Designing a minibinder against a Clostridium heavy metal transport/detoxification protein

The target, a heavy metal transport/detoxification protein from Clostridium, or possibly one domain of it, has this sequence: MKKKLTIDGMSCMHCVNRVYHALMNISEVTSVDIDLKTQIAFLESNKTIDDDIIKSAISNVGYKVTEIEKIYV

The starting design is an 83-residue minibinder: MKLIEVERFPAKSLEEVRRRFEDFSREFKRNNYRVLHPFVIKDPDYIMYSASFKLKGGNRYIILVGIFDKEGNGEVVIDRLVN

The site lies on the target's helices and mixes greasy side chains (Met13, Tyr20, Ala22, Met24) with polar and charged ones (His14, Asn17, Arg18, His21, Asn25, Asn60). The binder meets it mainly with β-strands. All structures and outcomes here are computed, so the rankings reflect predicted interface quality, not measured affinity. Each mutant is made from the best design so far, called the parent, and replaces it only by outranking it.

We begin with Tyr46→Leu, on binder strand 3, where the tyrosine rests against target Met13. Computed binding goes down. Leucine still reaches Met13, and binder Ile67 picks up target His14, so the likely loss is in fit: a flat ring may cradle methionine better than a short, branched side chain.

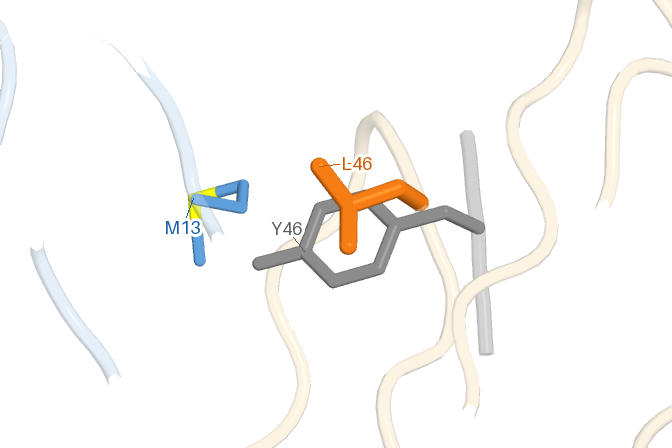
Tyr46→Leu beside target Met13, with the old side chain in gray, the new one in orange and the target in blue. Each close-up shows one of several predicted models, with close polar atoms joined by dashes; the text counts only contacts that most of the models share.

Tyr46→Phe removes only the hydroxyl from that same partner of Met13. The mutant comes out about level in the prediction, and tyrosine stays. Phenylalanine keeps the Met13 contact, and the two mutants together suggest that the ring matters more than its hydroxyl.

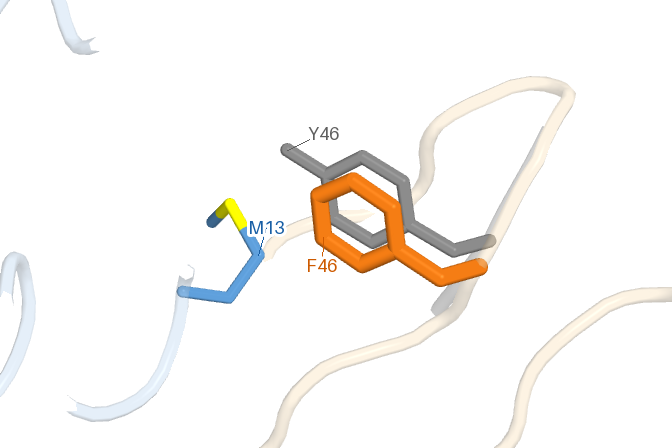
Tyr46→Phe beside target Met13.

Tyr61→Arg, on strand 4, replaces a ring lying against target Asn25. This mutant is inferior by the score. Arginine hydrogen-bonds to Asn25, as does binder Asn83, but surface hydrogen bonds compete with water and may not repay the lost packing.

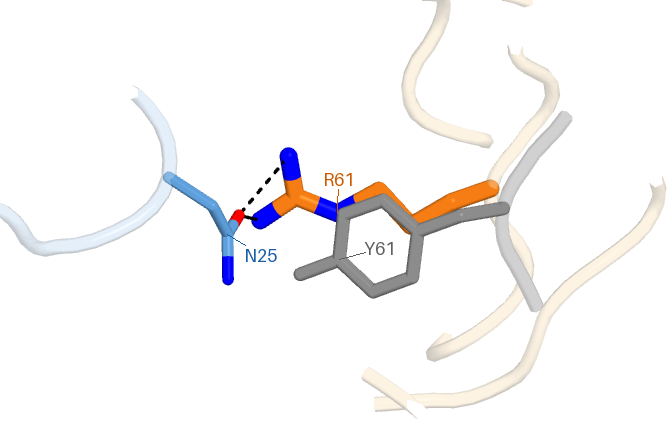
Tyr61→Arg with target Asn25.

On the same strand, Ile63→Glu changes a side chain that presses on target His21. Computed binding goes down sharply, and the complex can no longer be modelled with confidence. A plausible cause is the cost of stripping water from a carboxylate in a place that suits a hydrocarbon.

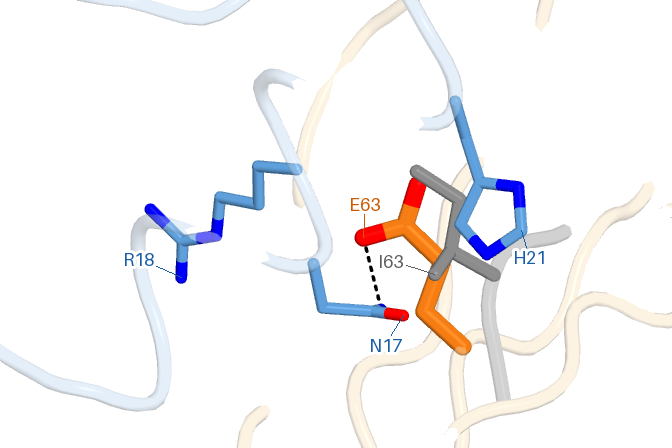
Ile63→Glu among target Asn17, Arg18 and His21.

Ser50→Asp, on strand 3, replaces a hydroxyl that hydrogen-bonds to target Asn17 and His21. The mutant comes out far behind in the prediction, with no reliable binding geometry. Aspartate is larger, charged and ordinarily unable to donate a side-chain hydrogen bond, so it probably cannot take over serine's role.

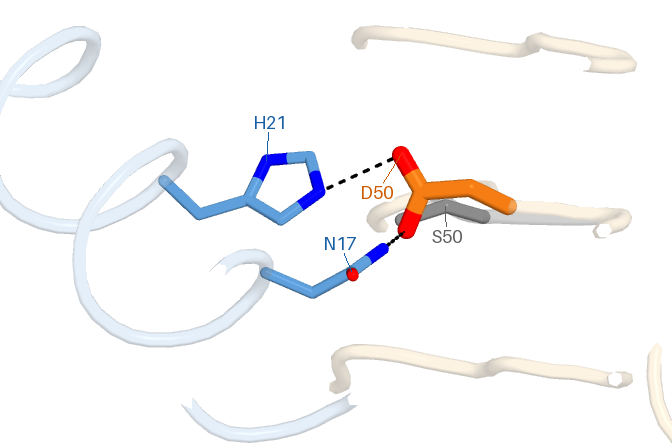
Ser50→Asp with target Asn17 and His21.

Ile47→Thr alters a strand 3 residue that has no lasting contact with the target. Computed binding goes up, and this mutant becomes the parent. Threonine makes no steady contact either, but binder Met48 now touches target Asn17 and binder Ile67 touches target His14, while binder Asp79 stops packing against target Arg18 and keeps its salt bridge. The sheet may settle differently, though the contacts offer no direct explanation.

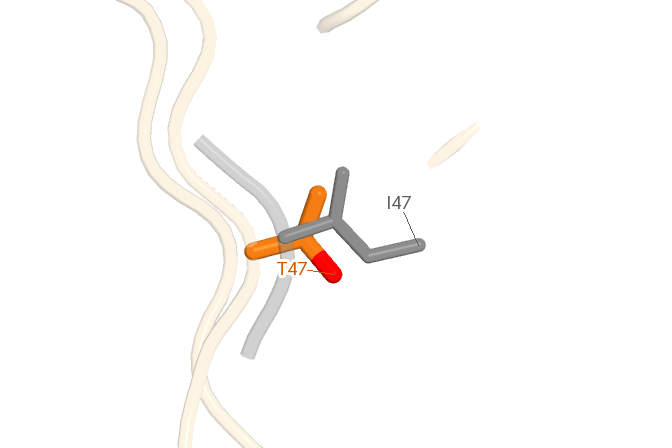
Ile47→Thr, with no target residue near enough to draw.

Ala51→Ser adds a hydroxyl to a strand 3 residue that only grazes target His21. It is predicted to diminish binding. Serine grazes His21 too, and binder Glu75 gains a hydrogen bond and packing with target His14, but binder Met48 and Ile63 lose their respective contacts with target Asn17 and Arg18. The added polarity may disturb how the strand sits.

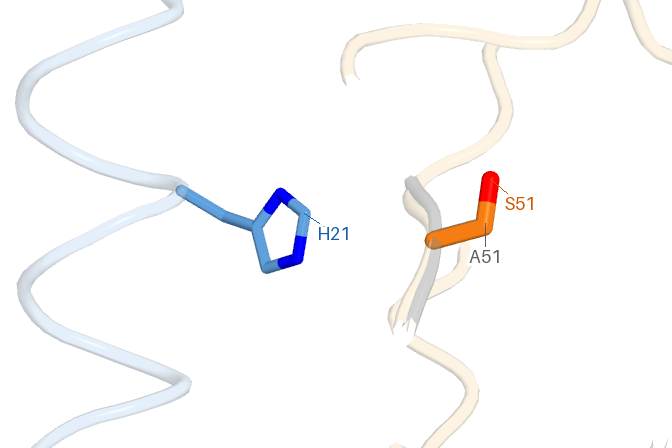
Ala51→Ser near target His21.

Arg8→Met, on strand 1, removes a positive charge lying close to another, target Arg18. The mutant comes out behind in the prediction. Methionine finds no steady partner on the target, and the arginine presumably contributes something that outweighs the local repulsion.

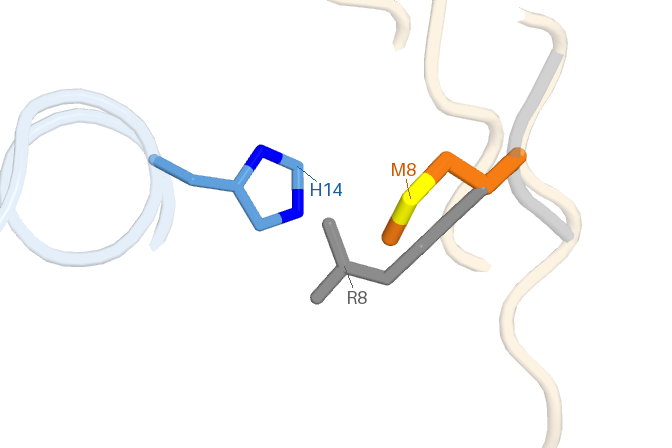
Arg8→Met with target His14.

Ala51→Gly takes the methyl group from the residue that brushes target His21. Computed binding goes down. The contacts are unchanged and do not explain why. Glycine tends to destabilize strands, and with serine also losing, a small nonpolar side chain may best support the fold here.

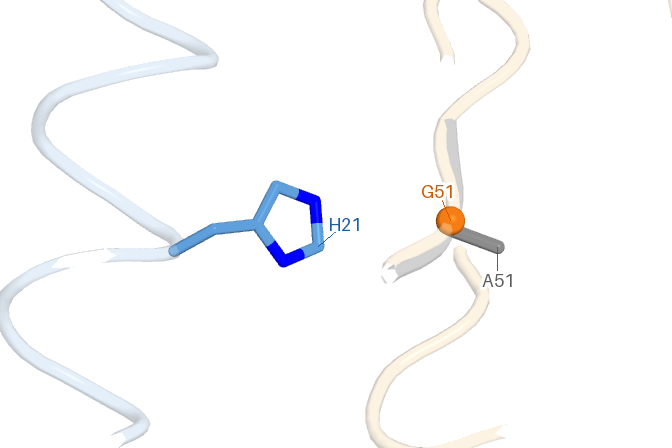
Ala51→Gly near target His21.

Leu3→Glu changes a strand 1 residue that leans on target Arg18 and shares a backbone-to-backbone hydrogen bond with target Asn60. The result is inferior by the score. Glutamate keeps neither interaction and forms no salt bridge. Binder Met1 also leaves target Ala22 and Asn25, while binder Ile4 finds target Val61 and binder His37 bonds to Asn25. Leucine seems to hold the binder's N-terminal end in place.

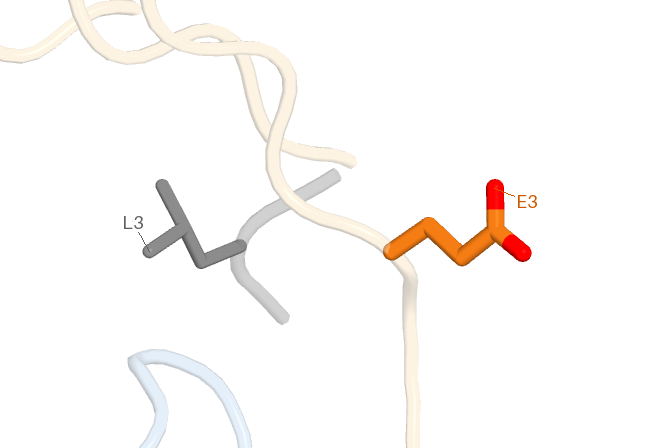
Leu3→Glu, with the old binder laid onto the new pose and no target residue close enough to draw.

Asp79→Gln, on strand 5, replaces the salt-bridge partner of target Arg18 with a longer, neutral amide. It is predicted to diminish binding greatly, and no dependable pose emerges. The charge pair is probably an important anchor.

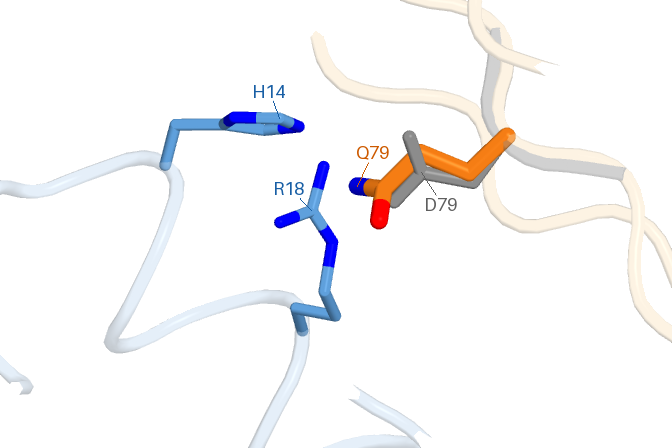
Asp79→Gln laid onto the earlier design's pose, with target His14 and Arg18.

The next mutant combines His37→Ile, on strand 2, with Asp45→Glu, in a loop. The histidine touches target Met24 and hydrogen-bonds to its backbone, whereas the aspartate has no regular target contact. The pair comes out ahead in the prediction, and both mutations join Thr47 in the parent. Isoleucine gives up the hydrogen bond but nestles against target His21 and Met24, while Glu45 remains unengaged. Broader nonpolar packing is a plausible reason, but neither mutation is tested alone, so the credit cannot be assigned.

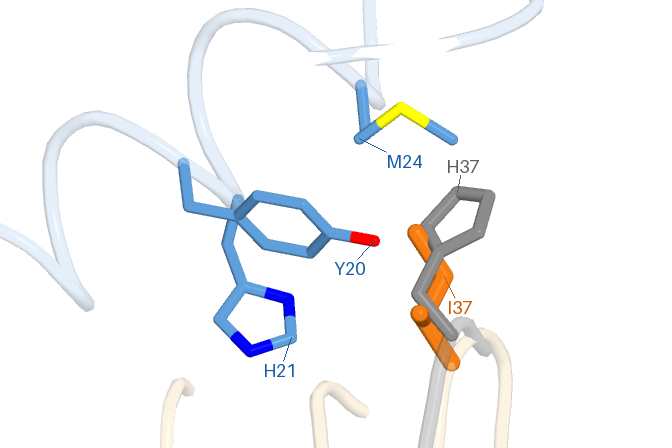
His37→Ile among target Tyr20, His21 and Met24.

Phe39→Val, also on strand 2, shortens the side chain that meets target Tyr20. Computed binding goes down steeply. Valine still touches Tyr20, and binder Val77 gains target His14, but binder Arg8, Met48 and Ile63 lose their contacts with target His14, Met13 and Arg18, respectively. The large ring may help seat the whole sheet against the helix.

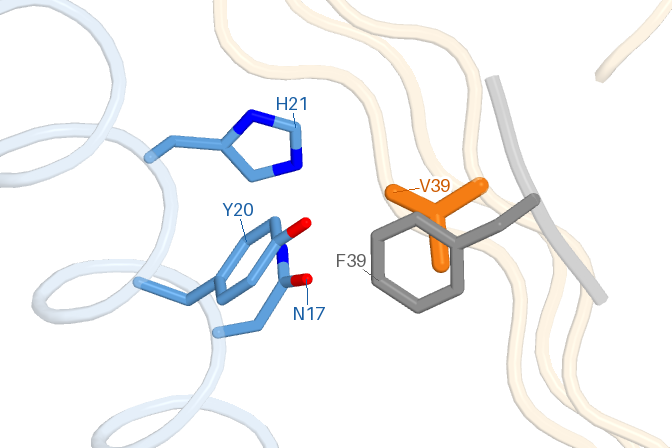
Phe39→Val with target Asn17, Tyr20 and His21.

Glu75→Lys reverses the charge of a strand 5 residue that only skims target His14. This mutant is far inferior by the score, and its placement on the target is uncertain. So light a contact hardly accounts for the loss; perhaps the region around target His14 and Arg18 favors negative charge over a longer range.

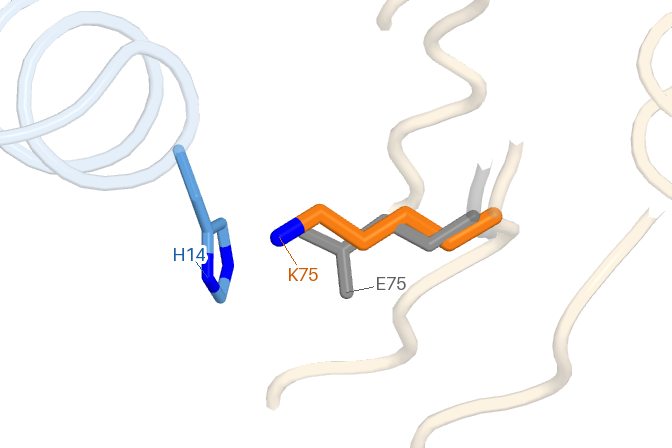
Glu75→Lys near target His14.

Ser50→Asp now returns in the current parent, where serine still bonds to target Asn17 and His21. Again the mutant comes out far behind in the prediction, without a trustworthy pose. The same result in two backgrounds strengthens the inference that this spot suits a small, neutral hydroxyl.

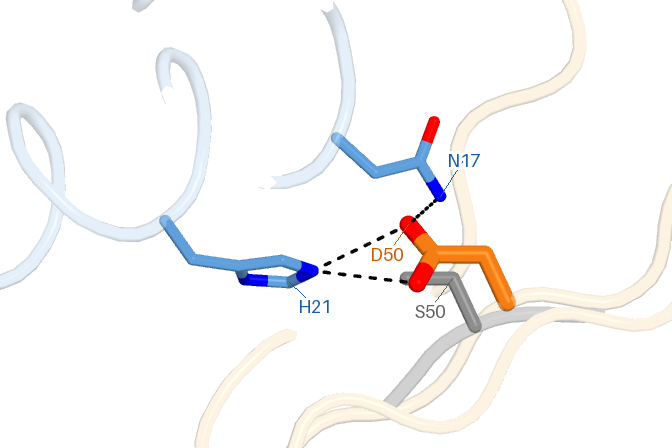
Ser50→Asp, shown with target Asn17 and His21.

Ile37→Met puts a flexible, unbranched side chain where isoleucine contacts target His21 and Met24. The mutation is predicted to diminish binding. Methionine keeps only Met24, as did the original histidine, which suggests that isoleucine's branched shape is what lets it cover both.

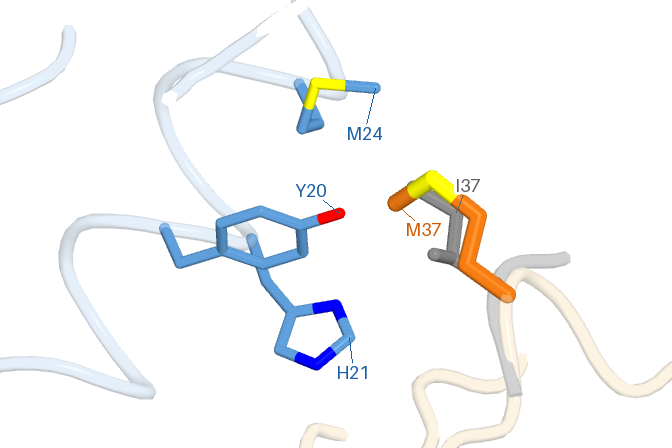
Ile37→Met among target Tyr20, His21 and Met24.

Arg8→Met is also revisited, in a parent whose arginine hydrogen-bonds to target His14. Computed binding goes down by a wide margin, and no convincing complex is predicted. Losing that bond may explain why the penalty is greater than before: a mutation's cost can depend on its background.

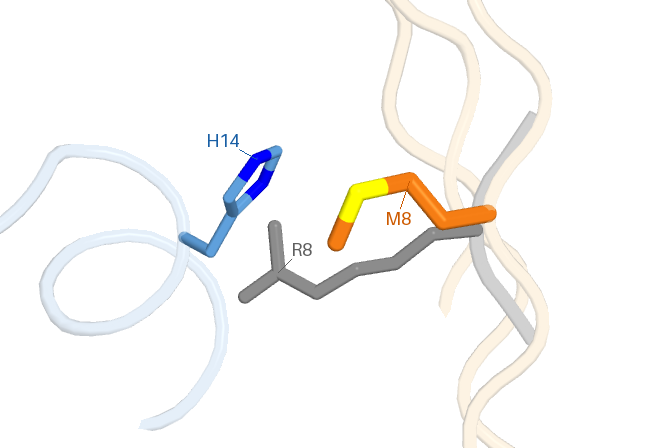
Arg8→Met, shown with target His14.

Val65→Phe enlarges a strand 4 side chain that sits against target Asn17. It is predicted to boost binding, and the mutant becomes the parent. The ring spans target Met13, His14 and Asn17, probably filling space that valine leaves open. His14 changes partners, gaining packing from binder Val77 and a hydrogen bond from binder Asp79 while losing binder Arg8 and Ile67, and binder Met48 leaves Asn17.

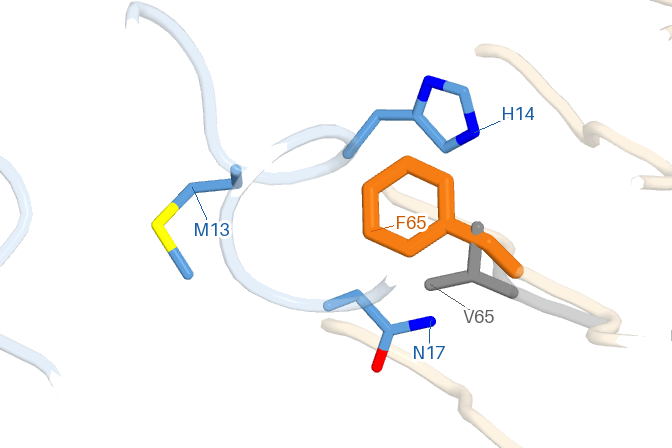
Val65→Phe with target Met13, His14 and Asn17.

This mutant is the best design overall, carrying His37→Ile, Asp45→Glu, Ile47→Thr and Val65→Phe. It is far superior to the start by the score, and its interface is predicted with confidence.

Its sequence is: MKLIEVERFPAKSLEEVRRRFEDFSREFKRNNYRVLIPFVIKDPEYTMYSASFKLKGGNRYIILFGIFDKEGNGEVVIDRLVN

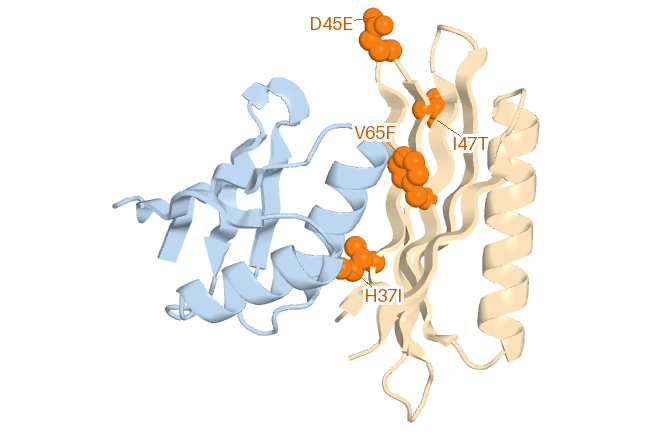
The whole final complex, with the target in pale blue, the binder in pale orange and the side chains that differ from the start as orange spheres.

Against this target, the predictions favor a sheet that covers the helical surface with well-fitted hydrophobic side chains. They prefer aromatic rings at binder positions 39 (against target Tyr20), 46 (Met13), 61 (Asn25) and 65 (Met13, His14 and Asn17), with tyrosine and phenylalanine about equal at 46. Branched aliphatic residues suit binder positions 3 (against target Arg18), 37 (His21 and Met24) and 63 (Arg18 and His21).

Among the binder's polar residues, the predictions favor a small hydroxyl at 50 for target Asn17 and His21, a carboxylate at 79 for target Arg18 and His14, and glutamate over lysine at 75. Arginine outranks methionine at 8, although that comparison is not repeated with Phe65 present. Positions with little direct contact count too, with threonine preferred at 47 and alanine at 51. The changes to avoid, by these predictions, are putting charge at binder positions 3, 50, 61 or 63, giving up the acids at 75 and 79, and trading interface rings for smaller aliphatic side chains.